A nanobody against thymidylate synthase from Mucilaginibacter

The surface covered by this nanobody joined an exposed strand to a largely nonpolar hollow between helices. It belonged to a thymidylate synthase, possibly a single domain of it, from an unclassified Mucilaginibacter. Structures and outcomes alike were computed, so every statement about binding is a prediction and not a measurement.

Target sequence: MPNSTPQVFNPDTIIQRNESRFLASQLGTETVMMDMDSGDYLGINSVASDMWALLEQPIKVETLIKNMVEMYDVSEEVCRAEVDAFLPKMFAQNMLIVKDAA

Starting nanobody: QVQLVESGGGLVQAGGSLRLSCAASRSTYDFDVMGWYRQAPGKQRELVADITSGGSTNYADSVKGRFTIARDNAKNTAYLQMNSLKPEDTAVYYCNAAFGGRFGMSLWGQGTQVTVSS

Modelled complex:
Amino acid sequence: MPNSTPQVFNPDTIIQRNESRFLASQLGTETVMMDMDSGDYLGINSVASDMWALLEQPIKVETLIKNMVEMYDVSEEVCRAEVDAFLPKMFAQNMLIVKDAA
Amino acid sequence: QVQLVESGGGLVQAGGSLRLSCAASRSTYDFDVMGWYRQAPGKQRELVADITSGGSTNYADSVKGRFTIARDNAKNTAYLQMNSLKPEDTAVYYCNAAFGGRFGMSLWGQGTQVTVSS
Repeated sequence: MPNSTPQVFNPDTIIQRNESRFLASQLGTETVMMDMDSGDYLGINSVASDMWALLEQPIKVETLIKNMVEMYDVSEEVCRAEVDAFLPKMFAQNMLIVKDAA
Repeated sequence: QVQLVESGGGLVQAGGSLRLSCAASRSTYDFDVMGWYRQAPGKQRELVADITSGGSTNYADSVKGRFTIARDNAKNTAYLQMNSLKPEDTAVYYCNAAFGGRFGMSLWGQGTQVTVSS
């Protein structure tokens, strides 16, 4: 079993949603997703669904945070902390493709 | 990836007991809530019980006093002790575990069959 190295998400890291891995459907403002490789289901709430939509195309983490700040009435500091905490969870569920900054 | 692996289902006579377990593979994250839902044929999936990382519990009225939920946070495992089982408890039981906060995510297990015979 390969040992996973924790993925680091720097402000200049480019990420994109792993579109081909999931069959996703919106249920109201939330999203229900099936992992096509495992057959397992997961759900994400409305705020996470907004982030999922912003990840349709490759985007820098810094730009993602700025877009999310524009969507919420919260400080950039709070938004950055919340995004930084959530990205590793998405990565652990194979929801993200990480592209090198360059 | 984190998966929820359920065990402990099976066939039992009415009045009997079963203990369900749900373990998160690769126990790398703390879930804010873990719980159990069930779905009988032709019915909607319904909450049975859930428990927060702090130990606060919530039970469906139909199972209060008969079912007990517990969790071991260090192992990322939830347990559902089901006593005094009735035929109407027959269902597929699904584990659910969720991350709280502004960005919410929930994971579902594959389900385990519980069948209670008269």

Residues are numbered sequentially along each chain, not by an antibody scheme. The binder's CDR3 loop ran along the target strand, where Gly104, Ser106 and framework Trp108 made backbone hydrogen bonds to target Asn45, Gly43 and Tyr41. Binder Phe103 and Met105 faced the hollow, and Tyr29 of CDR1 rested on a helix. Each variant was made from the best design so far, called the reference, and compared with it.

With phenylalanine in place of Tyr29, glycine in place of Arg102, arginine in place of Phe103 and phenylalanine in place of Met105, the binder was predicted to suffer a large loss in affinity. No reliable pose emerged. Arg102 had formed a salt bridge with target Glu82, and Phe103 had lain among target Val47, Ala48, Met51, Met68, Glu82, Val83 and Phe86. A charge in that mostly nonpolar pocket was a plausible liability, though no change was isolated.

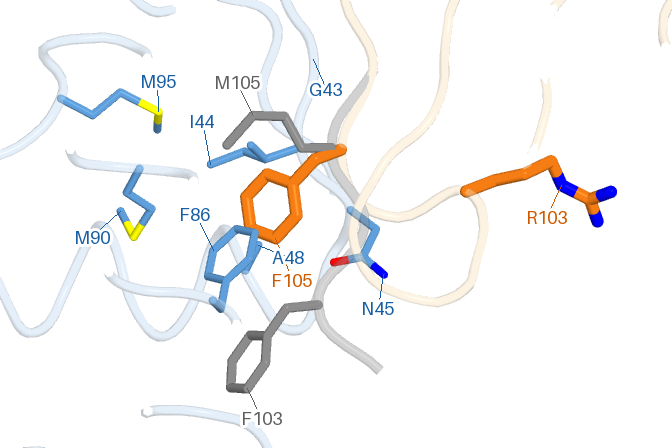
Phe105 and Arg103 laid onto the reference pose near target Ile44, Ala48 and Phe86, with old side chains gray, new ones orange and target residues blue. These views use one predicted model apiece and draw its polar contacts as dashes; the text counts only contacts that most of the models share.

Given glutamine in place of Phe99, alanine in place of Phe103, glutamine in place of Met105 and tyrosine in place of Leu107, all in CDR3, the variant was expected to fall far short of the reference in binding. It could not be placed with confidence. Met105 had packed against target Ile44, Phe86, Met90 and Met95, so a polar amide there and a mere methyl at 103 probably left the hollow poorly filled.

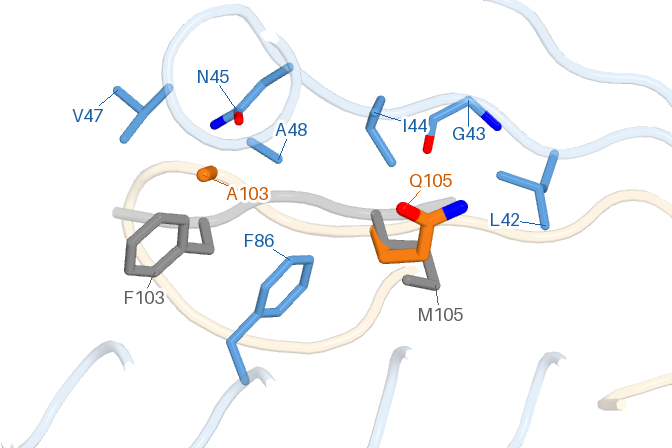
Ala103 and Gln105 laid onto the reference pose near target Ile44, Val47 and Phe86.

The variant with tryptophan in place of Phe99 and asparagine in place of Ser106 was probably a stronger binder than the reference. Tryptophan lay against target Lys89, as phenylalanine had. Asparagine kept the backbone pairing with target Gly43, packed against that residue and added a side-chain hydrogen bond to its backbone. Either the broader ring or the amide could have helped, and both were carried forward.

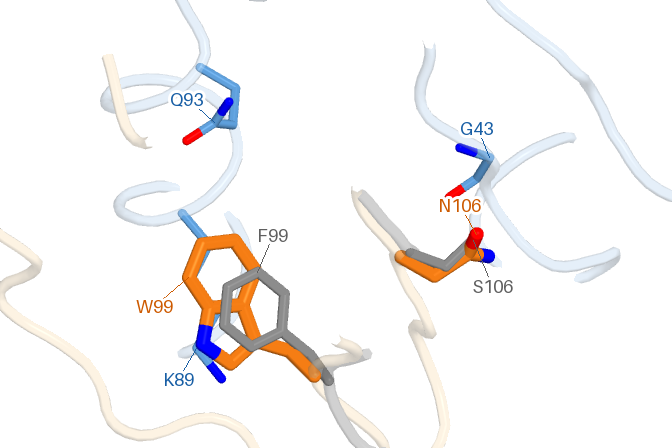
Asn106 and Trp99 with target Gly43, Lys89 and Gln93.

Once the binder took on leucine in place of Phe103, its engagement with the target was likely enhanced. Leucine gave up target Met68 but kept the rest of the pocket, from Val47 to Phe86. The contacts alone did not explain the gain, although a smaller nonpolar side chain may have fitted with less strain. This variant became the reference.

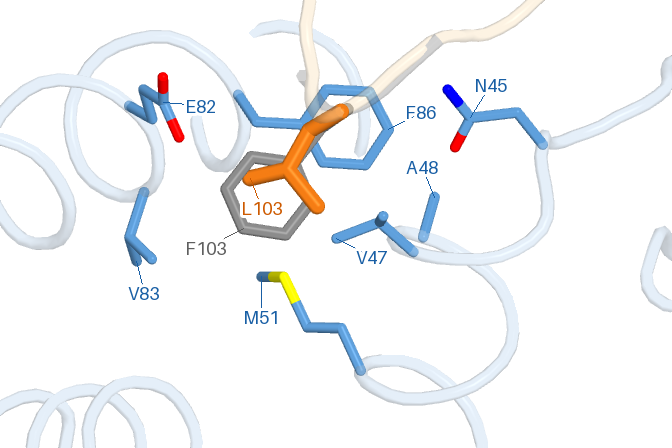
Leucine in place of Phe103, among target Val47, Ala48, Met51, Val83 and Phe86.

After valine was put in place of Trp99 and proline in place of Leu103, predicted affinity dropped steeply. The model found no dependable arrangement for the pair. Valine offered much less surface than the ring that had covered target Lys89 and Gln93, while proline would have constrained the loop and reached less deeply into the pocket. Either could have been responsible.

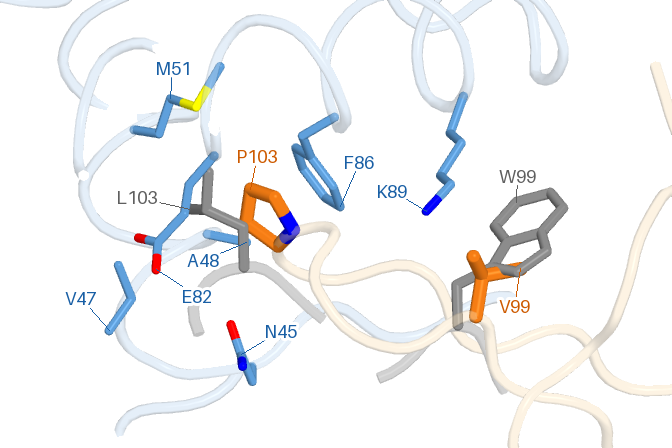
Pro103 and Val99 laid onto the reference pose near target Val47, Phe86 and Lys89.

With leucine in place of Met105, the variant was expected to bind far less well than the reference. Leucine touched target Leu42, Phe86 and Lys89, but lost Ile44, Met90 and Met95. Elsewhere, the salt bridge from binder Arg102 disappeared, as did contacts made by binder Gln1 and Tyr29. Nonpolar character was evidently not enough, and the site seemed to need the reach of methionine's flexible, unbranched chain.

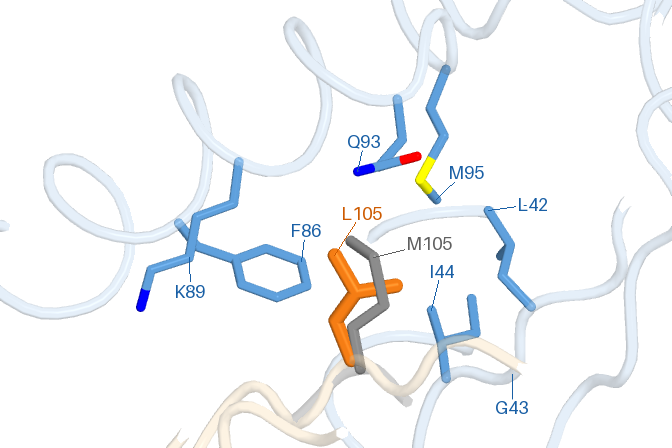
Leucine in place of Met105, near target Leu42, Ile44, Phe86 and Met95.

Against the reference, the variant with leucine in place of Asn106 was probably much the weaker binder. The backbone pairing with target Gly43 survived, but the packing on it did not, and binder Arg102 lost its salt bridge. A compact polar group may have suited this strand edge better, though the local difference was small for so large an effect.

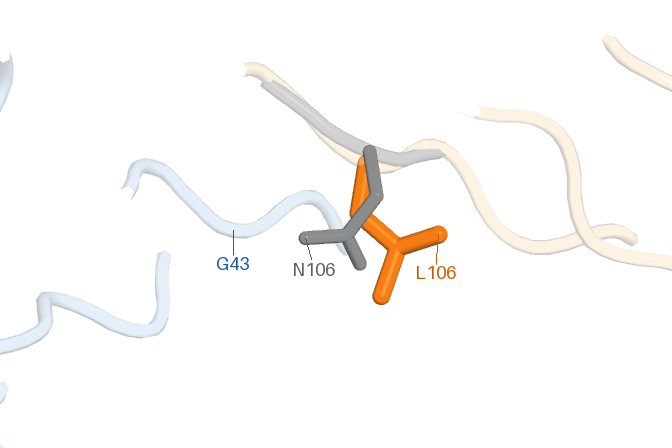
Leucine in place of Asn106, beside target Gly43.

When the binder took on arginine in place of Tyr29, its engagement was likely to be severely impaired. The CDR1 tyrosine had rested on target Pro88 and Lys89, whereas arginine only grazed the lysine, and the Arg102 salt bridge was again lost. A flat ring presumably suited these hydrocarbon surfaces better than a positive charge brought close to another.

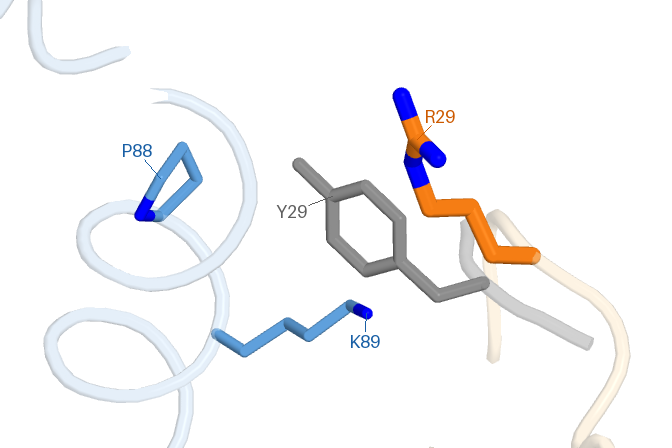
Arginine in place of Tyr29, near target Pro88 and Lys89.

With arginine in place of Tyr29 and tryptophan in place of Leu107, a large loss in affinity was predicted. Arg29 made no lasting contact, and binder Gln1 and Val2 lost hydrogen bonds to the target. Tryptophan covered target Leu42 and Gln93, just as leucine had. Since the arginine had been costly alone, little could be concluded about the tryptophan.

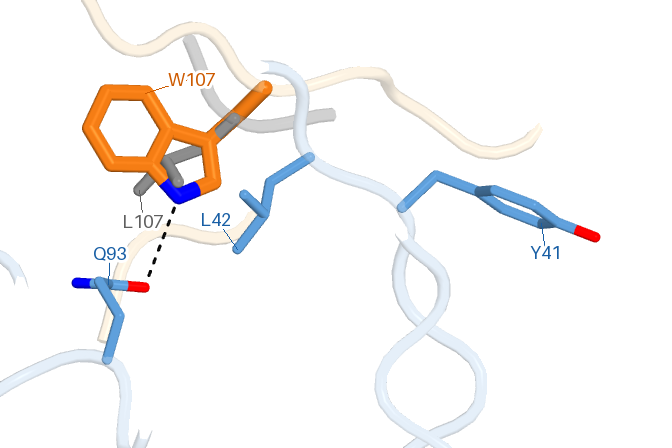
Tryptophan in place of Leu107, near target Tyr41, Leu42 and Gln93.

Given phenylalanine in place of Tyr29 and glycine in place of Leu103, the variant was expected to trail the reference by a wide margin. No trustworthy complex was obtained. Phenylalanine preserved the ring at 29, whereas glycine removed the entire side chain from the pocket and loosened the loop, making it the likelier cause.

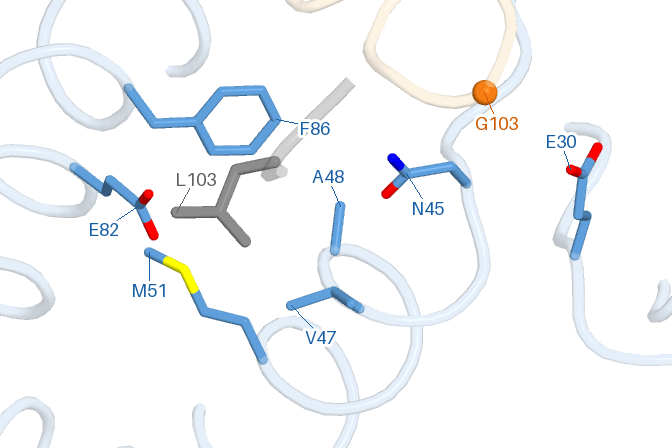
Gly103 laid onto the reference pose near target Val47, Ala48, Met51 and Phe86.

The variant with lysine in place of Leu103 and threonine in place of Leu107 was probably a far weaker binder than the reference. Its position on the target was left uncertain. Both changes replaced nonpolar packing with polar groups, and target Glu82 at the pocket's edge apparently did not suffice to accommodate lysine in this combination.

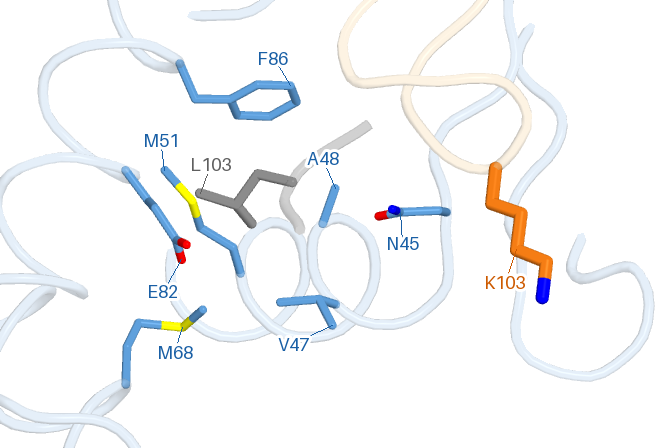
Lys103 laid onto the reference pose near target Met51, Met68, Glu82 and Phe86.

Once the binder took on phenylalanine in place of each of Tyr29, Gly101, Arg102 and Gly104, its engagement was likely improved. Phe29 stayed on target Pro88 and Lys89, while Phe101, like the glycine, scarcely met target Asn45. Phe102 gave up the salt bridge but packed on target Val47, Tyr72 and Glu82. Phe104 added packing on Asn45, and both 102 and 104 kept their backbone hydrogen bonds to it. Binder Met105 also reached target Leu42, although Asn106 lost its packing on target Gly43. Broader nonpolar coverage may have outweighed the lost charge pair, but no single ring could be credited. All four changes passed into the reference.

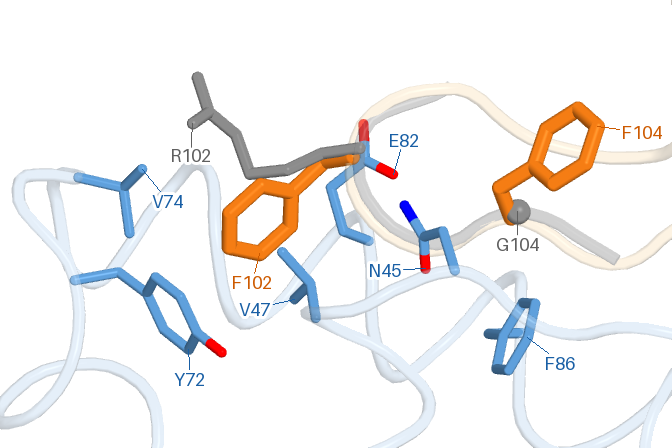
Phe102 and Phe104 with target Asn45, Val47, Tyr72 and Glu82.

After histidine was put in place of Phe102 and isoleucine in place of Leu103, the binder showed a large predicted loss in affinity. It adopted a different pose, in which both residues hydrogen-bonded through their backbones to target Glu82. Isoleucine lay on target Val78 and Glu82, having left most of the pocket. Its branching next to the backbone may have fitted poorly, or the more polar histidine may have unseated the loop.

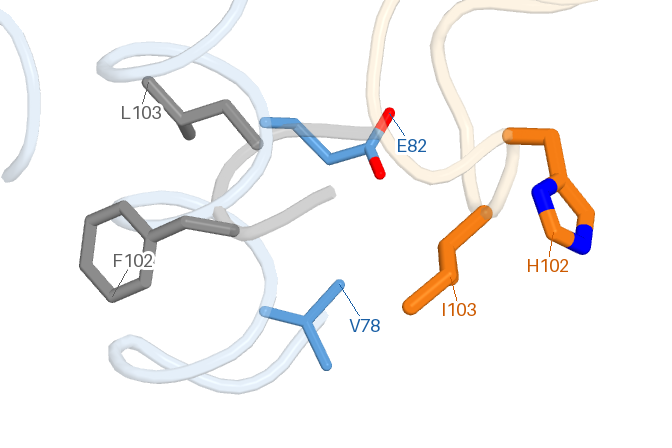
Ile103 and His102 with target Val78 and Glu82, the old binder laid onto the new pose.

Given tyrosine in place of Phe29, threonine in place of Phe104, tyrosine in place of Asn106 and valine in place of Leu107, the variant was expected to bind far more weakly than the reference. Tyr29 kept the same partners, and Thr104 and Tyr106 gained hydrogen bonds to target Asn45 and Glu30, respectively. However, Val107 made only glancing contact, binder Trp108 lost its pairing and packing with target Tyr41, and binder Gln110 let go of target Asp40. The new bonds seemingly could not repay the loosening of that end of the strand.

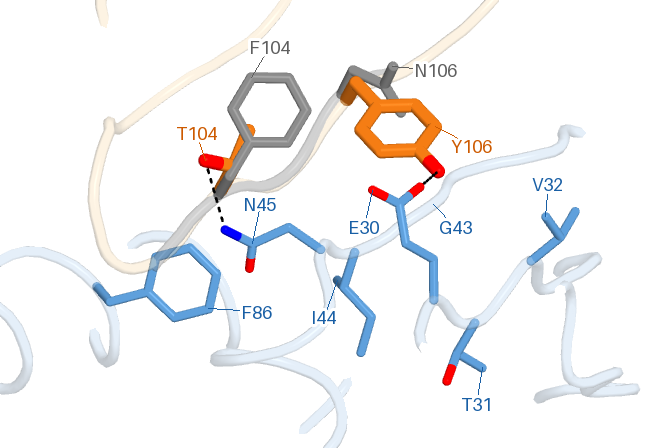
Thr104 and Tyr106 with target Glu30, Gly43, Ile44 and Asn45.

Relative to the reference, the variant with tyrosine in place of Arg26, leucine in place of Phe29, leucine in place of Phe104 and phenylalanine in place of Leu107 was probably a much poorer binder. Position 26 in CDR1 had no steady partner either way, and Leu104 and Phe107 kept their predecessors' contacts. Leu29 came away from target Pro88 and Lys89, while binder Trp99, Met105 and Trp108 each lost some packing. This again suggested a need for a ring at 29, without isolating it.

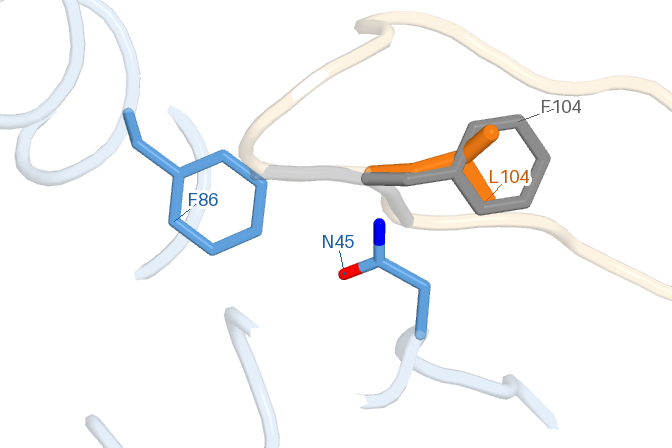
Leucine in place of Phe104, near target Asn45 and Phe86.

When the binder took on phenylalanine in place of Met105, its engagement was likely to be greatly weakened. This single change left it without a credible pose. Methionine had threaded among target Leu42, Ile44, Phe86, Lys89, Met90 and Met95, a space that a rigid ring, like branched leucine, probably could not follow.

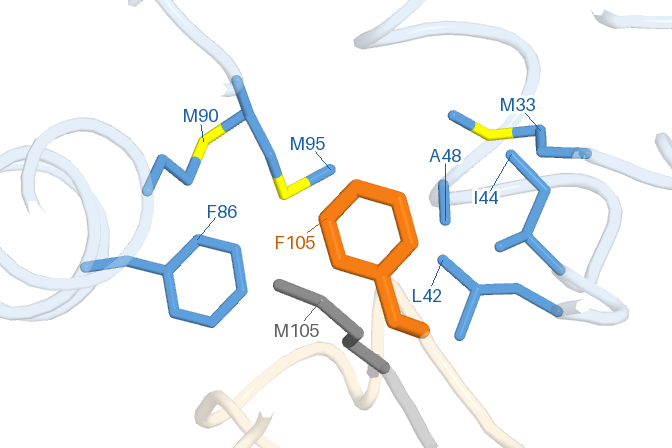
Phenylalanine in place of Met105, near target Ile44, Phe86, Met90 and Met95.

With glycine in place of Phe102, arginine in place of Leu103, glycine in place of Phe104 and serine in place of Asn106, predicted affinity fell far below that of the reference. No binding mode could be assigned with confidence. The changes removed two packing rings and an amide and aimed a charge at the nonpolar pocket, so their separate costs remained unknown.

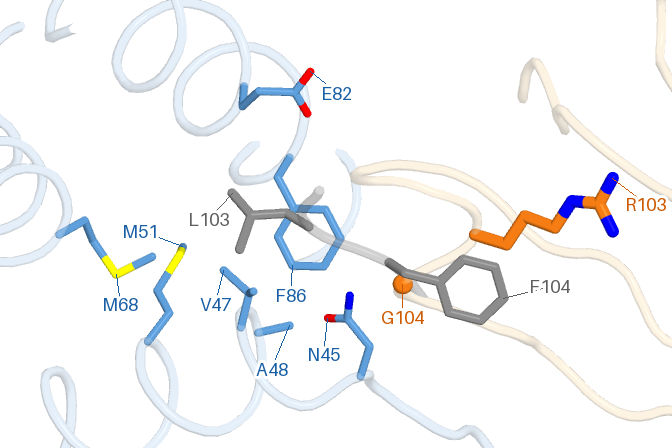
Arg103 and Gly104 laid onto the reference pose near target Asn45, Val47, Met51 and Phe86.

The best design overall carried phenylalanine at 29, 101, 102 and 104, together with Trp99, Leu103 and Asn106. Its modelled interface was confident, and it was predicted to bind far better than the starting nanobody.

Final nanobody: QVQLVESGGGLVQAGGSLRLSCAASRSTFDFDVMGWYRQAPGKQRELVADITSGGSTNYADSVKGRFTIARDNAKNTAYLQMNSLKPEDTAVYYCNAAWGFFLFMNLWGQGTQVTVSS

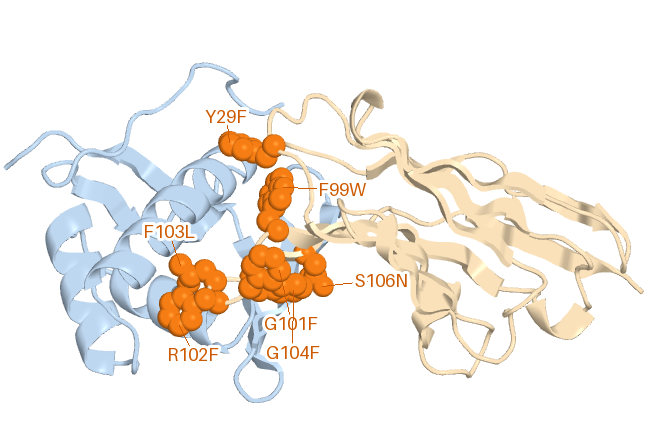
The whole final complex, with the target pale blue, the binder pale orange and side chains that differ from the start as orange spheres.

Taken together, the predictions favored a CDR3 backbone paired with target Tyr41, Gly43 and Asn45, supported by framework hydrogen bonds and anchored by two nonpolar side chains. At binder position 103, leucine was preferred to phenylalanine in the pocket around target Val47, Met51 and Phe86. At 105, methionine was preferred to both leucine and phenylalanine. Around these anchors, the favored design placed an aromatic ring at 29 over target Pro88 and Lys89, asparagine at 106 beside target Gly43, and leucine at 107 against target Leu42 and Gln93. Rings at 99, 102 and 104 were favored too, though only as parts of combined changes.

The clearest things to avoid were a branched or rigid side chain at 105, arginine at 29 and leucine at 106. Charged, very small, proline or isoleucine residues at 103 also accompanied large predicted losses, always alongside other changes. In these models, the target rewarded well-fitted nonpolar shapes on an intact strand pairing, and neither a salt bridge nor extra hydrogen bonds guaranteed a better design.